Scientist: How does a nanobody grip a site that mixes greasy side chains with charges, histidines and exposed backbone? The target is a bacterial histidine triad nucleotide-binding protein.

Target: MCDCIFCKIVKGDIPSPRLYEDENFIVIRDINPLCKVHDLIITKKHIKSVNEIEKEDEKVFASLFTVAKKIAALENMSESGYRVVVNSGKDSGQAVPHFHAHVLGGEDLKGKLQGM

Starting nanobody: QVQLQESGGGLVQAGSSLRLACAATGSTDNINFYGWYRQAPGKQRGMVAIIYRSGKLEYADSVKGRFTISRDNAKNTVYLQMNSLKPEDTATYYCHALRVIRVGLENEYYEYWGQGTQVTVSS

Predicted starting complex, target first:
Amino acid sequence: MCDCIFCKIVKGDIPSPRLYEDENFIVIRDINPLCKVHDLIITKKHIKSVNEIEKEDEKVFASLFTVAKKIAALENMSESGYRVVVNSGKDSGQAVPHFHAHVLGGEDLKGKLQGM
Amino acid sequence: QVQLQESGGGLVQAGSSLRLACAATGSTDNINFYGWYRQAPGKQRGMVAIIYRSGKLEYADSVKGRFTISRDNAKNTVYLQMNSLKPEDTATYYCHALRVIRVGLENEYYEYWGQGTQVTVSS
């Protein structure tokens, strides 16, 4: 059990309303959204980044994009479109060393998020 | 950097009231919420109450209707009014602040904790 901010959110030690939850993931809204819809898909298991995924973890990630699809439907973005982004490591800008994927949309993103 | 200093703890009888205060100093801009947490011996630290920048409030079920969190922005102080105290409220109470800073696509999260103040409720 780690003490990173996302582990605390997964445990419920820092409350955050969960848009979705299953055995492997929770999904919450980003507290400082960059666009109209900015959600975070967060692994329940503390896996630091893409580079820390092990063979036994592959089943966790098998449903990552299925969860993203469900979230897009909940946020009414299935038709309009959305972006799914995972940052891994320092040069990507990953700030919390706990795997998370960003789901972004709800507005036209072309030309936005440059330099991110 | 943010420094948090709690005060107002003590030993009281069941049914009594106490008011805890948490003075925040330093760079308190961009604090997304302040909270009170408590830890009894042998237990994990747990959320008691949170006040968000927006004014939204959250309470643990065990304290709803008895405890009230509030904030005086002019003094940068967060209060916890604790009424109808019970022996099970005995714990070290910690002030907590969460700062969230947008950096590109990501957020940087900074947690600040006070040293804690002891509340002991005797039967």

Colleague: It must cover nonpolar surface while giving buried polar groups partners. All structures and binding changes here are computed, not measured. Numbering runs sequentially along each chain, without an antibody scheme. Each round edits the parent sequence, the best binder so far.

Scientist: The first round is G104I in CDR3, where the glycine grazes target L34 and M116. What is the expected effect?

Colleague: It is expected to diminish binding, so glycine stays. Isoleucine only brushes target L34, although binder L105 gains contact with target M116. The loop may need glycine's backbone freedom.

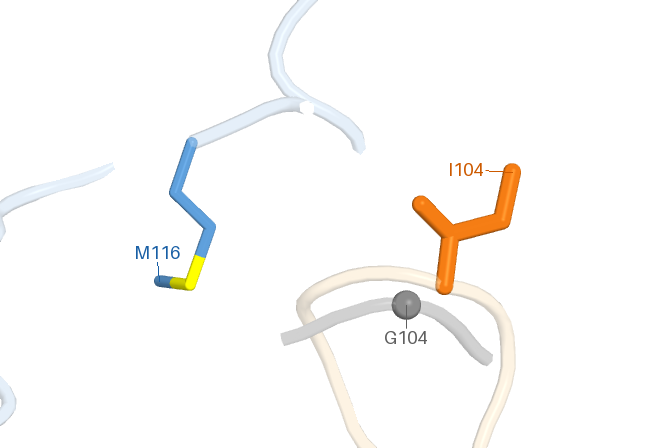
G104I beside target M116, with the old side chain gray, the new one orange and target residues blue. These views use one predicted model apiece and draw its polar contacts as dashes; the text counts only contacts that most of the models share.

Scientist: In CDR2, Y52R replaces a tyrosine that just reaches target P15. A help, a hindrance, or neither?

Colleague: A predicted help, and it enters the parent sequence. Arginine hydrogen-bonds to the backbone of target P15, plausibly because its long, flexible side chain can bring a donor to the carbonyl.

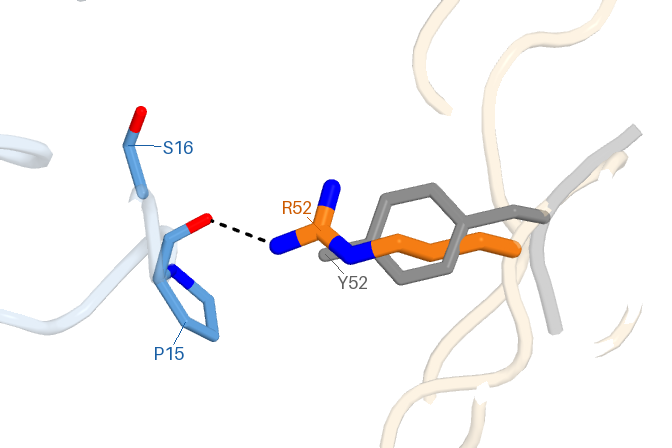
Y52R with target P15 and S16.

Scientist: N32L comes with Y109D. Binder N32 in CDR1 rests on target I31, and Y109 in CDR3 on target I5, F6 and V96. Tighter, looser, or the same?

Colleague: Far looser, by prediction, so neither is kept. Leucine still meets target I31, and binder L98 picks up target I5, but aspartate retains only I5. Trading an aromatic ring for a charge on a nonpolar patch is the likelier cause, though the edits aren't separated.

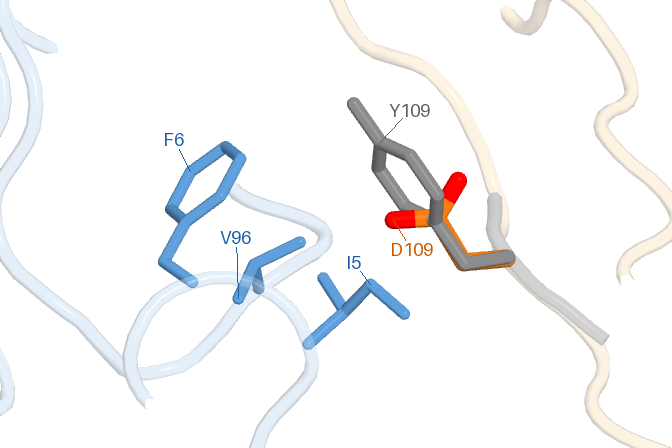
Y109D with target I5, F6 and V96.

Scientist: E111G removes a CDR3 glutamate that lies against target I5 and K8 and forms a salt bridge with the lysine. True or false: this favors binding.

Colleague: False; it is predicted to disfavor binding. Glycine makes no lasting contact, and binder L98 settling against target I5 apparently cannot replace the lost charge pairing and packing.

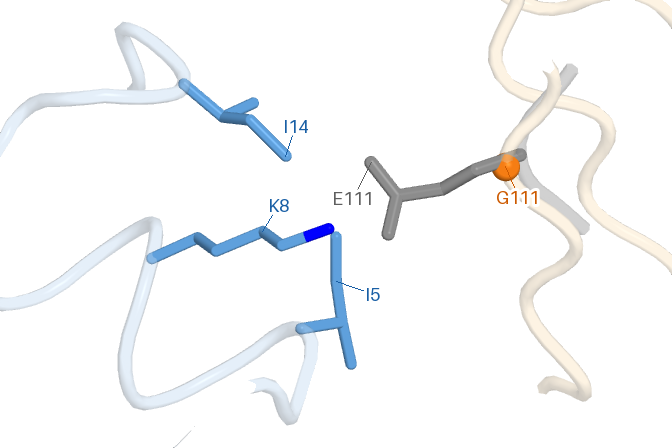
E111G with target I5, K8 and I14.

Scientist: Take F33Y, L98I and G104P. F33 in CDR1 sits on target I14, while in CDR3, L98 skims target I5 and I14, and G104 skims target L34 and M116. How does recognition change?

Colleague: Modelled recognition suffers greatly. Y33, I98 and binder H96 all meet target I14, but proline has no stable contact, and binder L105 loses target L34, V85 and H102. Proline may distort the loop, though its share is uncertain.

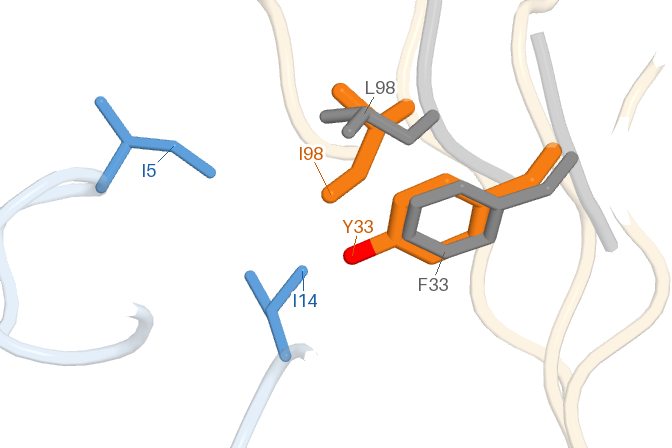
L98I and F33Y with target I5 and I14.

Scientist: What should F33M with L105I do? F33 contacts target I14, and L105 in CDR3 nestles among target L34, V85, H102, L104 and M116.

Colleague: They are expected to have essentially no effect, so the parent sequence stands. Isoleucine keeps the same partners, while methionine only grazes target I14 and P15. Both swaps preserve hydrophobic character, which may explain the tolerance.

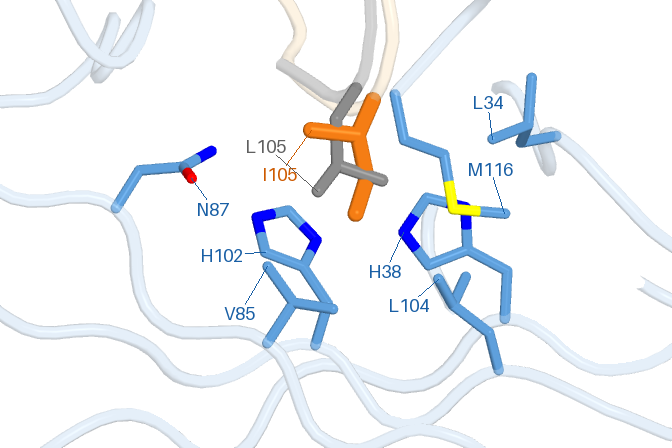
L105I with target L34, H38, V85, N87, H102, L104 and M116.

Scientist: Now R52H and E111Y. The arginine bonds to target P15's backbone, and the glutamate engages target I5 and K8. Help or hindrance?

Colleague: A large predicted hindrance. Histidine loses steady contact. Tyrosine lies on target I5 and hydrogen-bonds to its backbone, but the salt bridge is gone. Either loss could contribute.

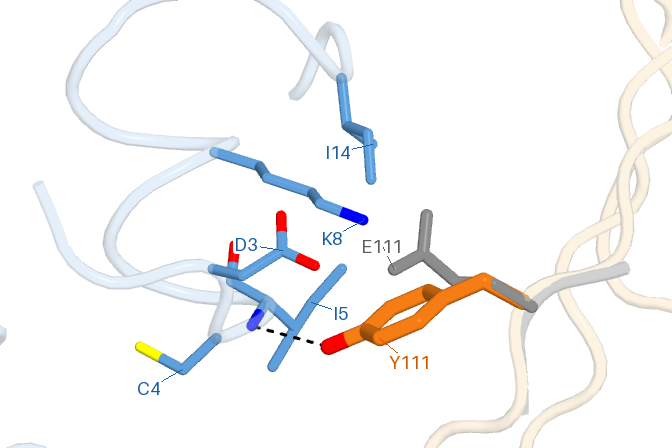
E111Y with target D3, C4, I5, K8 and I14.

Scientist: G104S puts a small side chain where glycine brushes target L34 and M116. Tighter, looser, or the same?

Colleague: Predicted to be looser. Serine keeps those faint contacts, so they don't explain it. Since isoleucine also loses, I suspect a backbone shape that suits glycine best.

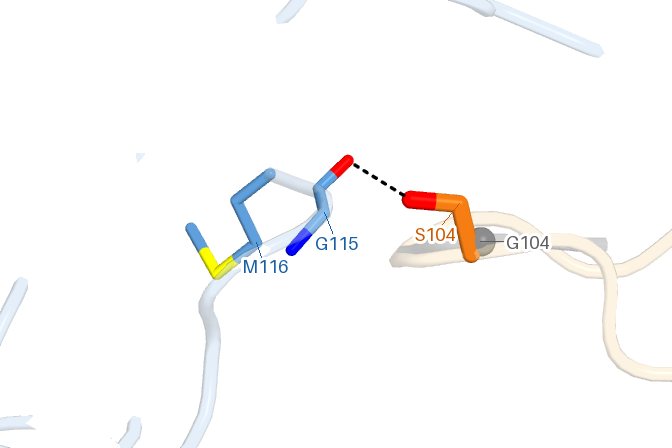
G104S with target G115 and M116.

Scientist: Binder N32 and CDR3's V100 both lean on target I31, and V100's backbone hydrogen-bonds to target N32. True or false: N32K with V100A favors binding.

Colleague: True, as modelled, and both carry forward. Lysine keeps target I31 and adds a hydrogen bond to target N32. Alanine preserves the backbone bond but releases I31, which binder Y109 now touches. The added bond or the freed space might be responsible.

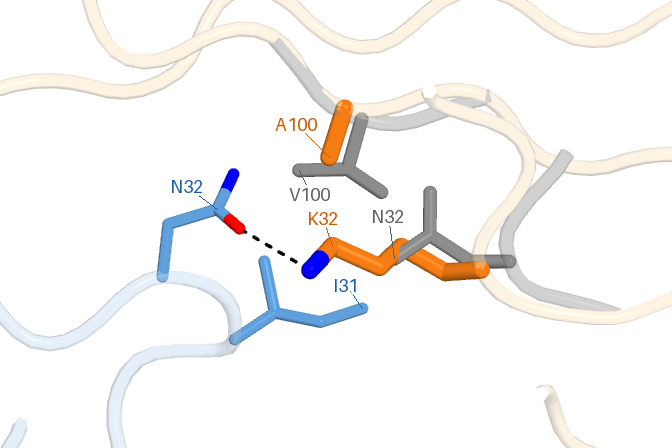
Binder edits N32K and V100A with target I31 and N32.

Scientist: How does recognition fare with I101V and L105E? In CDR3, I101 hardly reaches target N32, while L105 presses against target V85, H102 and L104.

Colleague: Predicted recognition suffers. Valine remains peripheral. Glutamate instead meets target L34 and M116 and hydrogen-bonds to target N87, while binder E106 gains packing against target H100. A charge may be costly in leucine's largely nonpolar niche, but that edit isn't isolated.

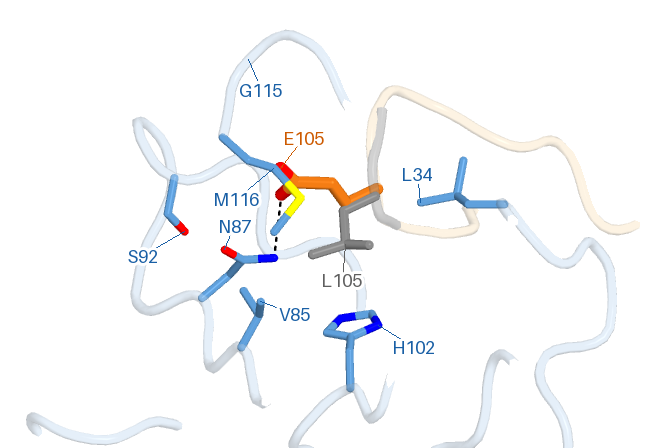
L105E with target L34, V85, N87, S92, H102, G115 and M116.

Scientist: E106Q alters a CDR3 glutamate that hydrogen-bonds to target N87, H100 and H102 and touches target Q94 and A95. What is expected?

Colleague: Binding is expected to diminish sharply. Glutamine still bonds to both histidines, contacts target G93 and Q94 and bonds to target A95's backbone, but loses N87. The shape is nearly unchanged, so this pocket probably prefers a charged carboxylate, whose oxygens both accept hydrogen bonds.

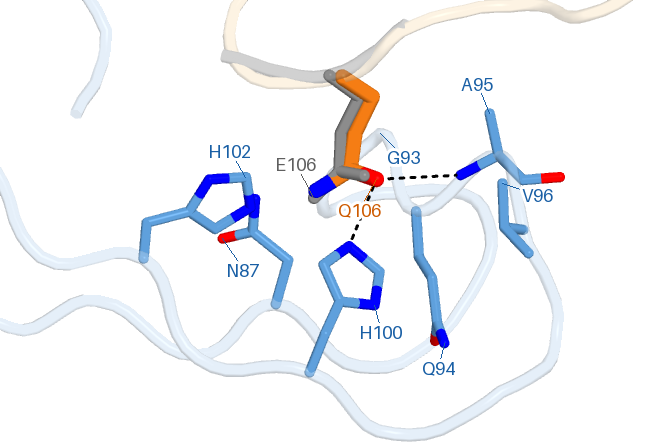
E106Q with target N87, G93, Q94, A95, V96, H100 and H102.

Scientist: Consider K32Y, E106D and N107T. K32 engages target I31 and N32, E106 occupies that pocket, and neighboring N107 hydrogen-bonds to target D30 and N32. Your verdict?

Colleague: A computed hindrance. Tyrosine keeps only target I31. Aspartate bonds to target H100 and A95's backbone but misses N87 and H102. Threonine makes only glancing contacts, and binder A100 loses its backbone bond. Shorter reach may unravel the polar network, though no single edit can be blamed.

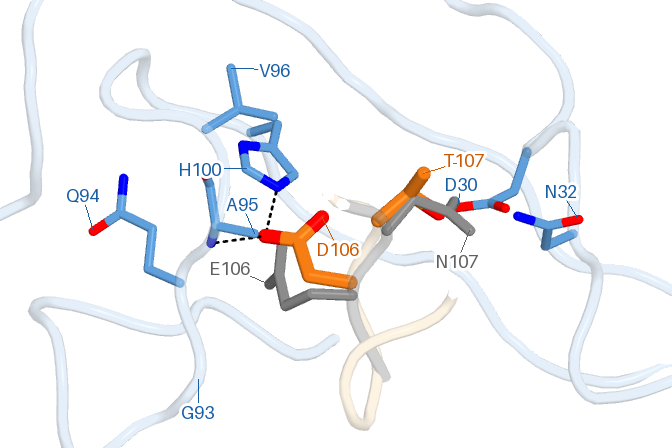
E106D and N107T with target D30, N32, G93, Q94, A95, V96 and H100.

Scientist: S54D changes a CDR2 serine with no persistent target contact. Tighter, looser, or the same?

Colleague: About the same in the prediction, so it isn't adopted. Aspartate finds no partner either, presumably leaving its charge in water.

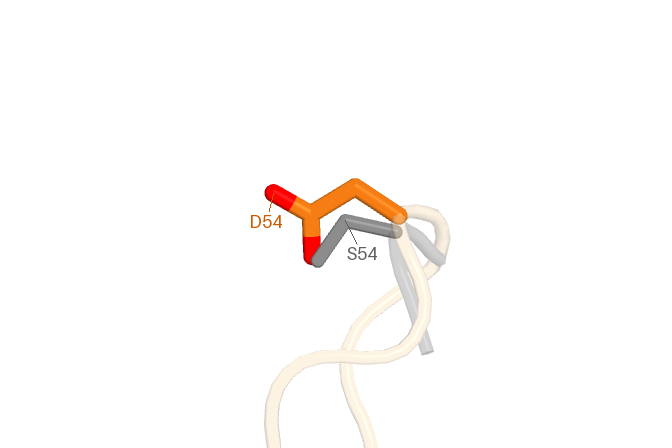
S54D, with no target residue near enough to draw.

Scientist: This round combines F33M, I50V and S54D. F33 rests on target I14, I50 in CDR2 on target P15, and S54 on nothing. True or false: the combination favors binding.

Colleague: True, by prediction, and all three join the parent sequence. Methionine and valine keep those partners, and aspartate stays free. Yet binder R52 loses its bond to target P15, and binder Y109 leaves target I31, so contacts don't explain the gain. Only I50V is new, but it may depend on its companions.

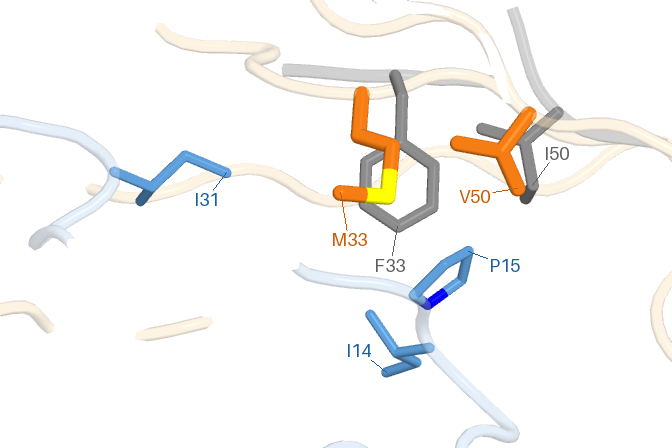
F33M and I50V with target I14, P15 and I31.

Scientist: What do L105S and E106H do to recognition? The leucine contacts target L34, V85, H102 and L104, and the glutamate bonds to target N87, H100 and H102.

Colleague: Recognition is predicted to suffer. Serine bonds to the backbone of target S92 and G93 and touches M116; histidine bonds to target G93's backbone and touches A95. Binder R52 and Y109 regain their lost contacts, but these probably cannot offset losing the carboxylate's network and the leucine's packing.

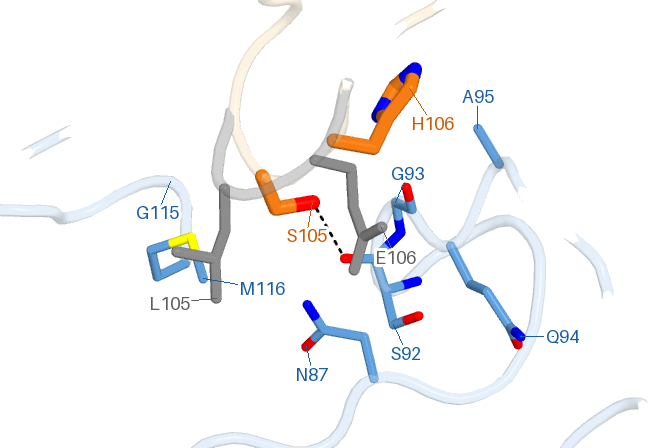
L105S and E106H with target N87, S92, G93, Q94, A95, G115 and M116.

Scientist: What is expected of V50L, G104S and N107T? V50 sits on target P15, G104 grazes target L34 and M116, and N107 bonds to target D30 and N32.

Colleague: Greatly diminished binding is expected. Leucine and serine keep their predecessors' contacts, but threonine bonds only to target D30, and binder L105 loses target L34. G104S is unfavorable alone, and the missing hydrogen bond may compound that.

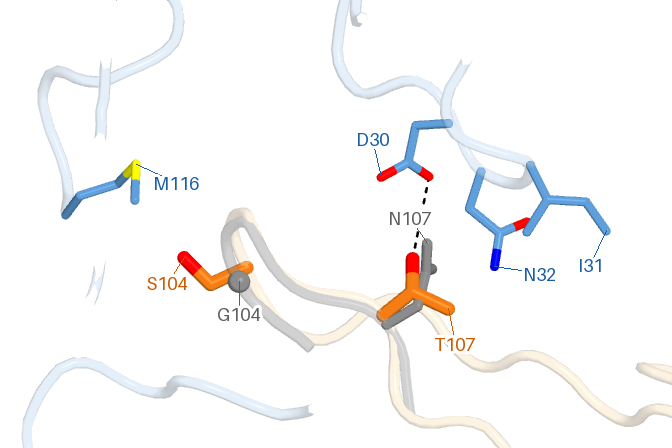
N107T and G104S with target D30, I31, N32 and M116.

Scientist: L105G removes the side chain lying among target L34, V85, H102 and L104. A help, a hindrance, or neither?

Colleague: Neither, really, in the prediction, so leucine stays. Its packing disappears, but glycine makes a backbone-to-backbone hydrogen bond with target G115, which may compensate.

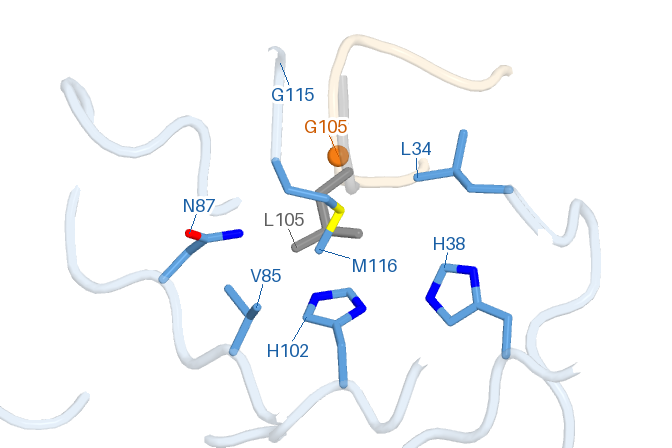
L105G with target L34, H38, V85, N87, H102, G115 and M116.

Scientist: Which design is best overall?

Colleague: The one carrying N32K, F33M, I50V, Y52R, S54D and V100A. It is predicted to bind far better than the start, with a confidently modelled interface.

Final nanobody: QVQLQESGGGLVQAGSSLRLACAATGSTDNIKMYGWYRQAPGKQRGMVAVIRRDGKLEYADSVKGRFTISRDNAKNTVYLQMNSLKPEDTATYYCHALRAIRVGLENEYYEYWGQGTQVTVSS

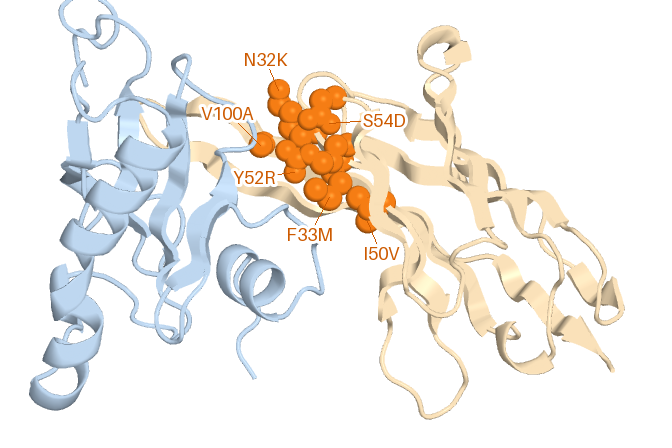
The final complex, with the target pale blue, the binder pale orange and side chains differing from the start as orange spheres.

Scientist: So what does this target want from a binder?

Colleague: The predictions favor an interface carried by CDR3. The clearest preferences are glutamate at 106 for target N87, H100 and H102, glutamate at 111 for target K8, and glycine at 104. Combined edits also suggest keeping aromatic Y109 over target I5, F6 and V96, and N107's amide beside target D30 and N32. Binder R102 forms a salt bridge with target D30, and binder Y37 bonds to target D13's backbone, though neither is varied.

They also favor lysine at 32 together with alanine at 100, and hydrophobic M33 and V50 against target I14 and P15, as part of a set with D54. Arginine is preferred at 52, although its hydrogen bond comes and goes. Binder position 105 accepts isoleucine or even glycine, so extensive contact need not make a residue essential.

The predictions argue against neutralizing E106, removing E111's salt bridge or replacing G104 and, less certainly, against shortening E106 or placing acids at binder positions 105 and 109.